# A nanobody against a bacterial RNA-binding protein, mutant by mutant

Let's begin with the starting design, a nanobody that lay against a bacterial RNA-binding protein using both its loops and its framework.

Here is the target: MEIKIKDEYIKLDQLLKFANLVASGGEAKEVIKQGMVLVNGEIETRRGKKIRPSDIVSFADEEIMVK

And here is the starting nanobody: QVQLVESGGGLVQPGGSLRLSCVASGFTLSSDNGAFMGWFRQAPGKEREGLSRIELGSSGTTSYSDSVKGRFTISRDNAKNTVYLQMNSLKPEDTAVYYCARLRPRRGSGLYDAYWGQGTQVTVSS

A model of the two together, with the target as the first chain:
């Protein structure tokens, strides 16, 4: 899926919530800390990771292309 | 019943190498599509961090965190139903309890099937 952001970045936990891949910030925190989320093919464990246009975020067999 | 048993931890000098093993039972690595096996570690006073993962089933895609990329290699042996973590160029900062886990990410809930091993201690010290 593709997600367009207005600002320079969106935090990783916010992106997962916005994409409806998690139901809450608490769930976002847990899946990120447990290494279930990839950013550009690498494991990201920081919920506050800044995601910028052109980044690809992967979780639960879904890919988010940020624009 | 899913069971994961880690082994291969121990004391090693800086610059040394260790190979961790995680023997799985209760499921088959080569047929568990949609899940992955991961290696994690927790140092005293710190949160558990994900290091590496390998997709299960017919895939075999591996991923690494920045902290271990280039030094650690995850692999699996389907015949032995075992996942490995080869750790090279070890540093004192790698000292931690290492866990393997089977995780299945699920859309919409985020919280789901996670099975953890008991952990194995790795100590990197002179």
């Amino acid at each position: 899926m593709e997600i367009k952001i207005k600002d320079e970045y969106i935090k990783l936990d916010q992106l997962l919530k916005f994409a409806n891949l998690v139901a809450s910030g608490g769930e976002a925190k847990e899946v990120i800390k447990q290494g279930m989320v990839l950013v550009n093919g690498e494991i990201e464990t920081r919920r506050g990771k800044k995601i910028r246009p052109s980044d690809i975020v992967s979780f639960a067999d879904e890919e988010i292309m940020v624009k | 019943q899913v069971q994961l048993v880690e082994s291969g931890g121990g004391l090693v000098q800086p610059g040394g190498s260790l190979r961790l093993s995680c023997v799985a039972s209760g499921f088959t690595l080569s047929s568990d599509n949609g899940a992955f096996m991961g290696w994690f570690r927790q140092a005293p006073g710190k949160e558990r961090e994900g290091l590496s993962r390998i997709e299960l089933g017919s895939s075999g895609t591996t991923s690494y965190s920045d902290s271990v990329k280039g030094r650690f290699t995850i692999s699996r042996d389907n015949a032995k139903n075992t996942v490995y973590l080869q750790m090279n160029s070890l540093k004192p900062e790698d000292t931690a309890v290492y866990y393997c886990a089977r995780l299945r990410p699920r859309r919409g809930s985020g919280l789901y099937d996670a099975y953890w091993g008991q952990g194995t201690q790795v100590t990197v010290s002179s």

Every structure I'll describe, and the effect of every change, was computed rather than measured. Residues are numbered sequentially along each chain, without an antibody scheme.

Target M36 sat among four binder side chains: F36 from CDR1, and L103, P105 and Y112 from CDR3, although P105 made its contact with target A60 instead. Binder R107 lay against target L21 and formed a salt bridge with E62. From CDR2, R53 rested on target L38 and I43. In the framework, F40 touched target Q34, Y64 made a backbone hydrogen bond with target I43, and K69 paired with target E42.

I'll compare each mutant with the best design up to that point, which I'll call the parent. All changes are in the binder.

## 1. R107Y/G108V

Per the model, R107Y/G108V probably impaired recognition of the target. Tyrosine could not replace the salt bridge from R107 to target E62, and valine added bulk where G108 had grazed target L21 and E27. The mutant had no reliable placement, and I can't divide the blame between the changes.

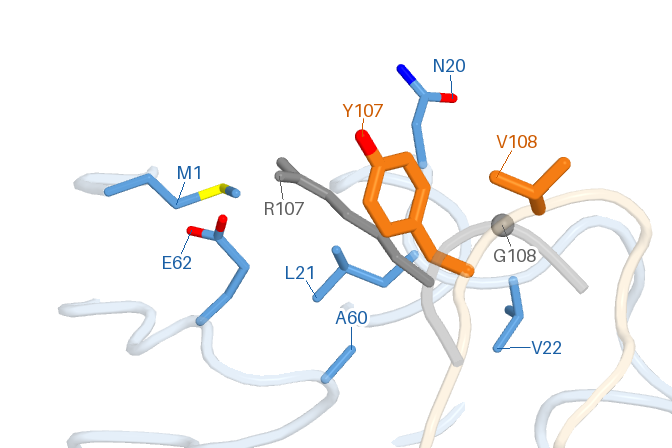
R107Y/G108V near target L21, V22 and E62, with old side chains gray, new ones orange and target residues blue. Each close-up shows one of several predicted models, with close polar atoms joined by dashes; the text goes by what most predictions agree on, which may be fewer bonds.

## 2. R107P

The predicted outcome of R107P for engagement of the target was a loss. Proline has neither the reach that arginine used against target L21 nor a charge for E62, and it restricts the backbone. Any of these could have mattered, since the mutant's position was uncertain.

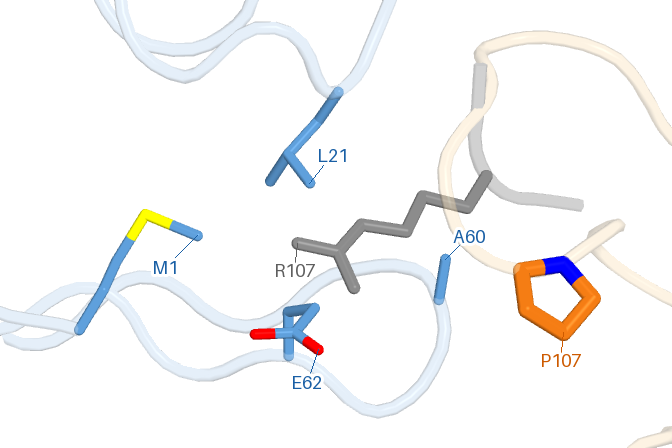
R107P laid onto the parent's pose, near target L21, A60 and E62.

## 3. R53K

In the R53K mutant, predicted recognition was poorer. Notice that the positive charge survived. Arginine had rested on target L38 and I43, and with lysine no dependable arrangement emerged. I'd infer that arginine's length or its flat guanidinium tip mattered here.

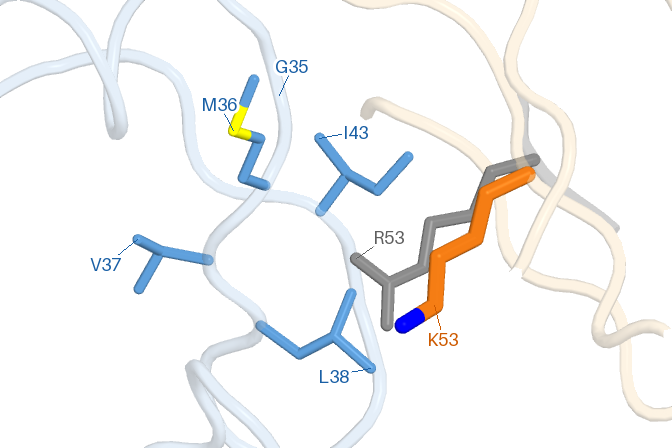
R53K beside target M36, L38 and I43.

## 4. F36Y

Per the model, F36Y probably left recognition intact. Phenylalanine had touched target M36, whereas tyrosine, with its extra hydroxyl, held no consistent contact. The contacts don't explain why that cost so little. The starting design remained the parent.

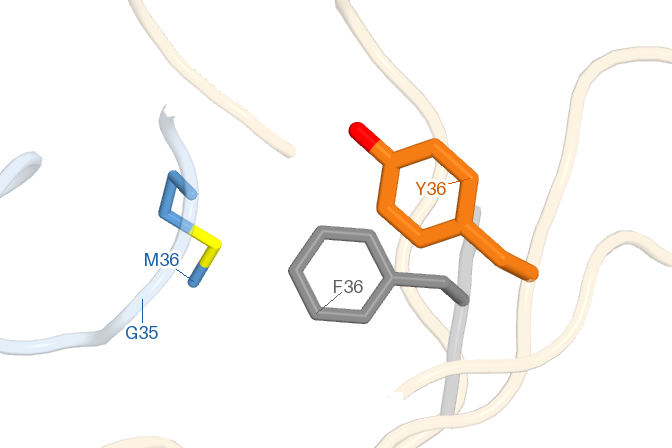
F36Y beside target G35 and M36.

## 5. G108R

For engagement of the target, the computed outcome of G108R was an improvement. Glycine had only brushed target L21 and E27. Arginine lay along target N20, L21, V22 and A23, hydrogen bonding to N20 and to the backbone of V22. Its own backbone bonded to target E27 and the backbone of L21.

This chemistry makes sense against a loop, where exposed backbone carbonyls can accept hydrogen bonds from a long side chain rich in donors. G108R was carried forward.

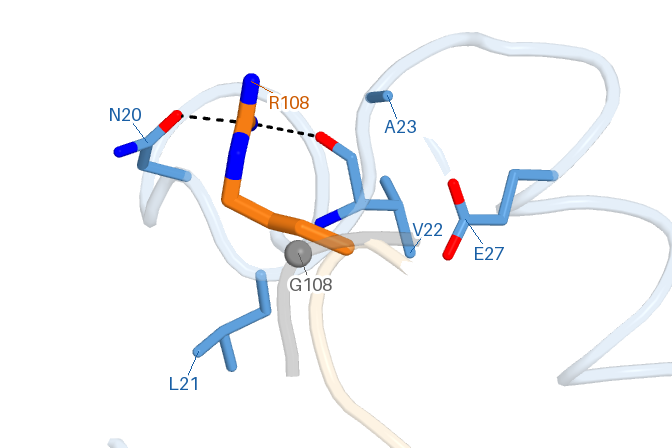
G108R with target N20, L21, V22, A23 and E27.

## 6. L103F/R106Y

In the L103F/R106Y mutant, modelled recognition was far poorer. Binder L103 had nestled against target Q34 and M36, while R106 had skimmed target E27, F59 and A60. One or both rigid rings may have fitted badly, but there was no trustworthy pose to tell us.

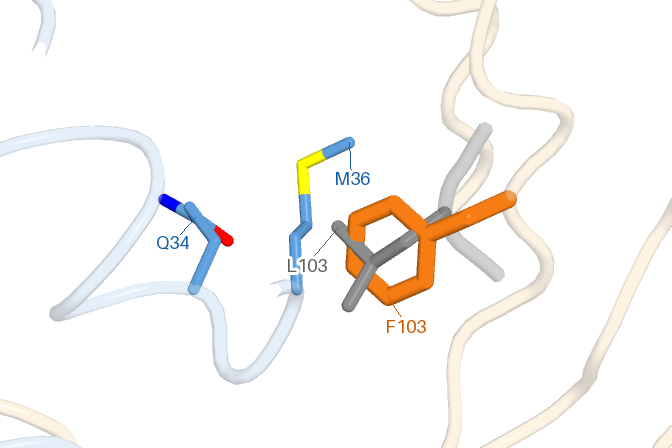
L103F, one change of the pair, beside target Q34 and M36.

## 7. P105V/S109H

According to the model, P105V/S109H probably weakened recognition. In the parent, P105 touched target M36, F59 and A60, and the backbone of S109 bonded to target E27. Valine gave up proline's constraint on the loop, and histidine put a ring in place of a small side chain. Either might have disturbed CDR3, though the complex was too uncertain to say.

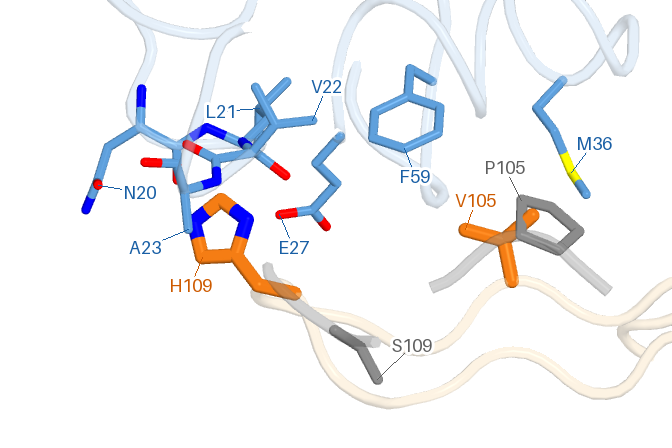
P105V/S109H with target E27, M36 and F59 among the residues drawn.

## 8. S109D

The predicted result of S109D was a loss of engagement. The backbone bond from binder position 109 to target E27 disappeared, as did the one from neighbouring R108, and aspartate found no lasting partner. Repulsion between aspartate and that glutamate is a plausible reason. So a side chain can matter even where the backbone makes the contact.

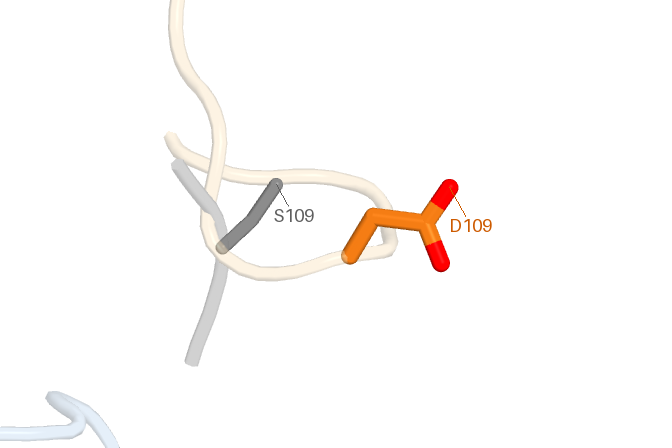
S109D, with the parent laid onto the new pose and no target residue close enough to draw.

## 9. R106I/R108F

In the R106I/R108F mutant, computed recognition was poorer. Phenylalanine could not supply the side-chain hydrogen bonds that R108 had made to target N20 and V22. That is a tempting explanation, but R106, at the edge of the interface, changed too, and the mutant could not be placed with confidence.

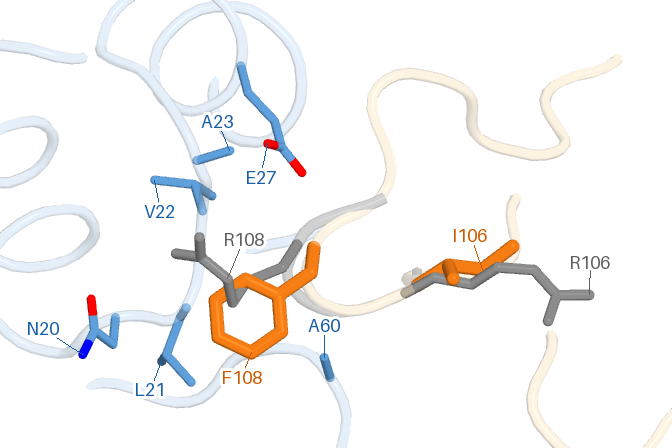
R106I/R108F near target N20 through A23, E27 and A60.

## 10. P105V/R107E

Per the model, P105V/R107E probably impaired recognition severely. The proline that met target M36, F59 and A60 was gone, and the binder's partner for target E62 had turned from positive to negative. Charge repulsion may have added to a disturbed loop, although no credible pose was available to check this.

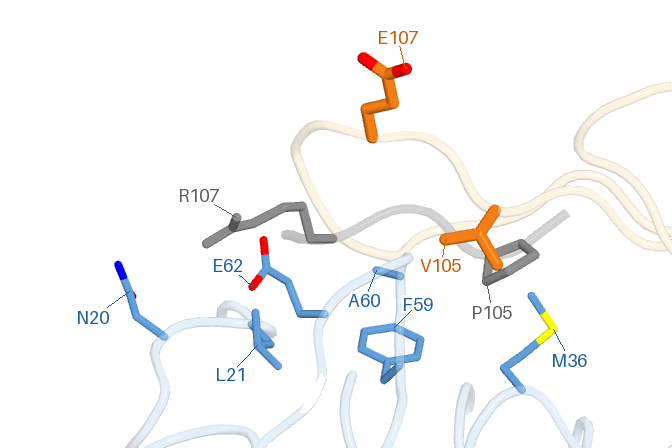
P105V/R107E near target L21, M36, F59, A60 and E62.

## 11. G34S

For engagement of the target, G34S made essentially no predicted difference. Neither glycine nor serine at this CDR1 position kept a contact with the target, so the result fitted the structure. The parent still carried G108R alone.

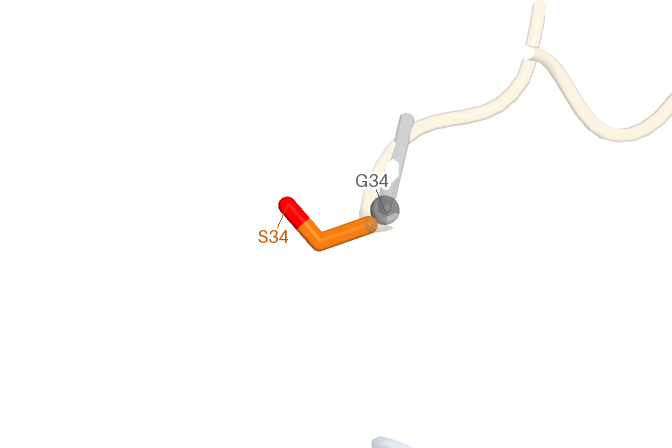
G34S, with no target residue near enough to draw.

## 12. R106W

In the R106W mutant, predicted recognition was much poorer. Arginine had made only glancing contact with target E27, F59 and A60, and the mutant had no settled position, so the contacts don't explain a loss this large. Perhaps the loop needed a flexible, charged residue here, which would also fit the paired mutants that replaced it.

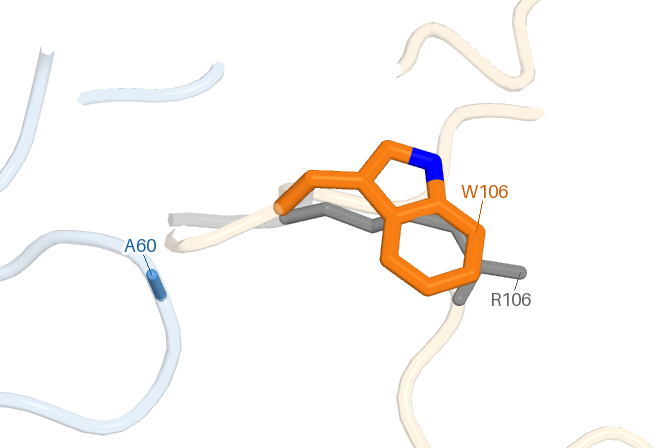
R106W beside target A60.

## 13. R53Q/R108I

The model suggested that R53Q/R108I greatly impaired recognition. In this parent, R53 hydrogen bonded to the backbone of target G35 and M36 as well as touching L38 and I43, while R108 held the target loop from N20 to A23. Glutamine is shorter and neutral, and isoleucine's side chain cannot hydrogen bond. Both patches may have suffered, but the mutant's placement was unresolved.

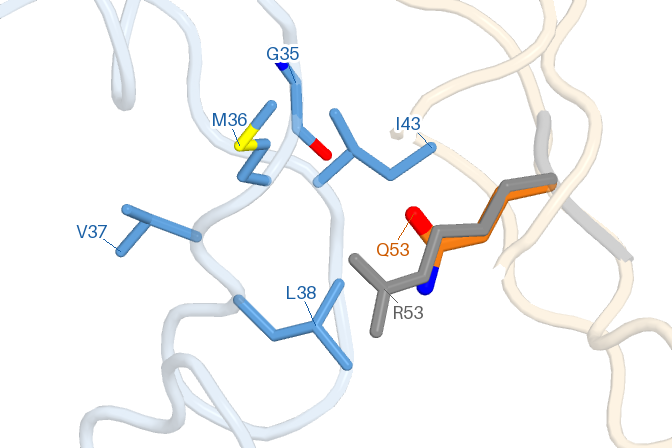
R53Q, one change of the pair, laid onto the parent's pose near target G35, M36, L38 and I43.

## 14. G34S/Y112G

The predicted outcome of G34S/Y112G for engagement was a large improvement. Binder Y112 had only grazed target E30 and M36, and neither new residue made a steady contact. The differences lay elsewhere. Framework F40 now reached target M36, and binder R48 hydrogen bonded to target Q34 through both backbone and side chain. Binder D66 also no longer sat close to the like charge of target E42. In exchange, binder R53 lost its bond to target G35, and binder S63 its contact with target L38.

Because G34S alone had been neutral in the same parent, Y112G was the likelier cause, although the two may have cooperated. My reading is that removing a bulky ring let the framework settle against the target. Both changes were carried forward.

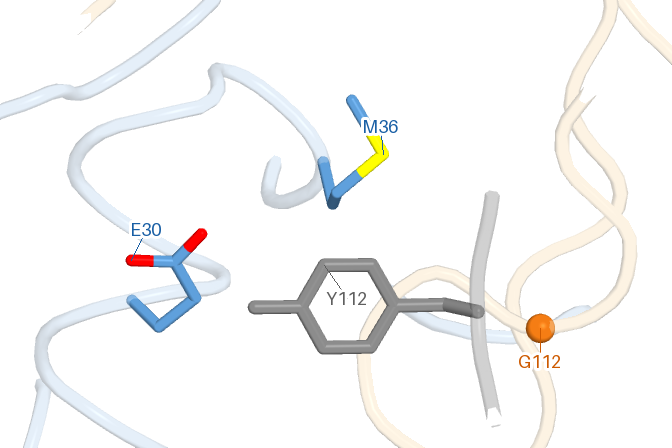
Y112G, one change of the pair, near target E30 and M36.

## 15. L111H

In the L111H mutant, modelled recognition was far poorer. Leucine had pressed against target Q34 and M36, and the more polar histidine kept hold of neither. The contact from binder F40 to target M36 and the bonds from binder R48 to target Q34 vanished too, while binder D66 returned toward target E42. This leucine appeared to help seat the framework.

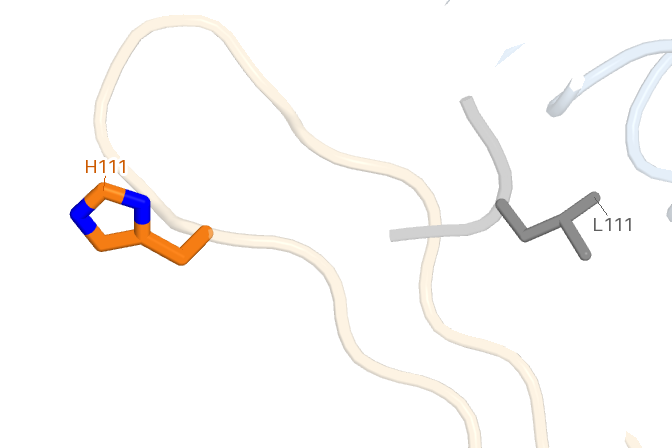
L111H, with the parent laid onto the new pose and no target residue within drawing distance.

## 16. F36Y

Per the model, F36Y probably impaired recognition in this parent. Tyrosine still touched target M36, but binder R48 and E49 lost their packing against target Q34 and K33, respectively. You'll recall that the same change was neutral in the starting design. The reseated interface may have had less room for a hydroxyl, and phenylalanine stayed.

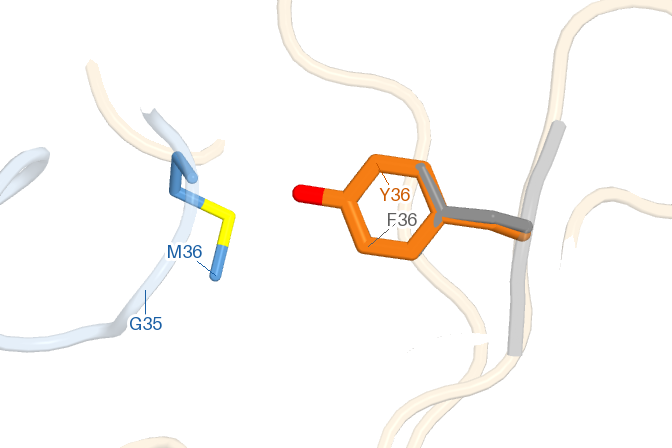
F36Y next to target G35 and M36.

## 17. L103M

The computed effect of L103M on engagement was an improvement. Leucine and methionine both lay against target M36, so the contacts alone don't account for it. Methionine is unbranched and flexible, and may have moulded better to that surface. That would also fit the poor showing of the pair containing L103F. L103M joined the parent.

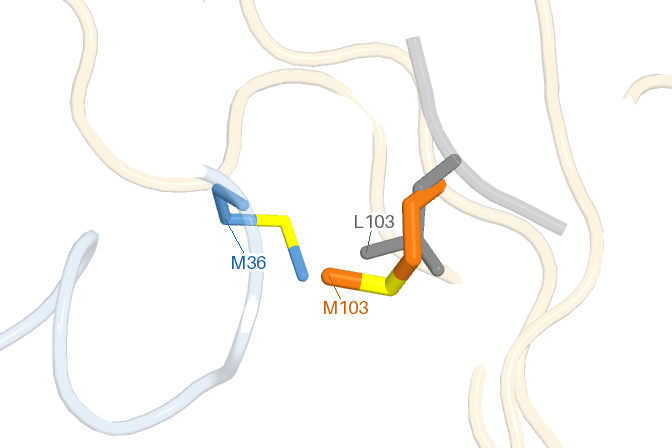
L103M beside target M36.

## 18. P105F

In the P105F mutant, predicted recognition was much poorer. Proline had fitted against target M36 and F59, while phenylalanine scarcely reached M36. Binder F40 lost target M36, binder R48 lost its backbone bond to target Q34, and binder D66 approached target E42. Binder E47 switched its salt bridge from target K29 to K33, and binder M103 picked up target Q34. Apparently the larger ring, or the loss of proline's rigidity, shifted the whole interface.

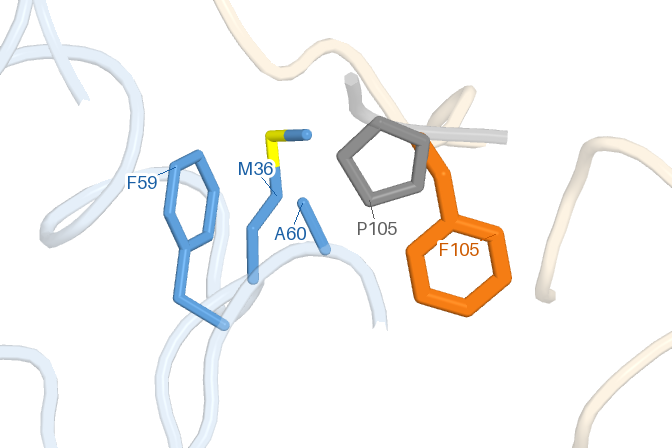
P105F with target M36, F59 and A60.

## 19. R106V/R108G

Per the model, R106V/R108G probably weakened recognition. Glycine kept the backbone bond to target L21 but gave up arginine's contacts with target N20, V22 and A23. Valine only brushed target A60, where R106 had also grazed F59, and binder P105 gained a contact with target A60. Given the earlier benefit of G108R alone, reversing it probably contributed, though R106V may have as well. The parent was kept.

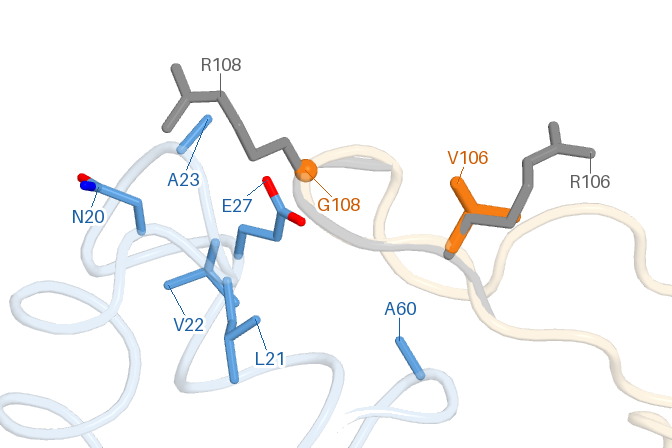
R106V/R108G near target N20 through A23, E27 and A60.

## What this target wants

The best design carried G34S/L103M/G108R/Y112G. It ranked far above the start, and its interface was predicted with confidence.

Here is its sequence: QVQLVESGGGLVQPGGSLRLSCVASGFTLSSDNSAFMGWFRQAPGKEREGLSRIELGSSGTTSYSDSVKGRFTISRDNAKNTVYLQMNSLKPEDTAVYYCARMRPRRRSGLGDAYWGQGTQVTVSS

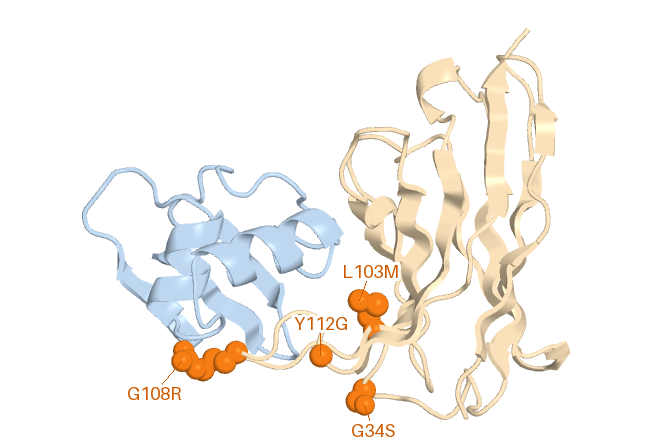
The whole final complex, with the target pale blue, the binder pale orange and side chains that differ from the start as orange spheres.

So what should you take home? The predictions favored a close-fitting hydrophobic surround for target M36, built from binder F36, F40, M103, P105 and L111. That meant flexible methionine at 103, compact proline at 105 and nonpolar leucine at 111, with glycine at 112 apparently leaving room.

Around that centre, they favored arginines against the target's loops: binder R53 by target M36, L38 and I43, and binder R107 and R108 along target N20 to A23. The backbone of binder S109 and G110 held target E27. The framework added hydrogen bonds from R48 to target Q34, and salt bridges from E47 and K69 to target K29 and E42.

They argued against an aromatic ring at binder 105 or 106, histidine at 111, a hydroxyl on the ring at 36, an acidic side chain near target E27, and replacing the interface arginines, even with lysine at 53. Above all, they favored a CDR3 that gripped the target while letting the framework lie against it.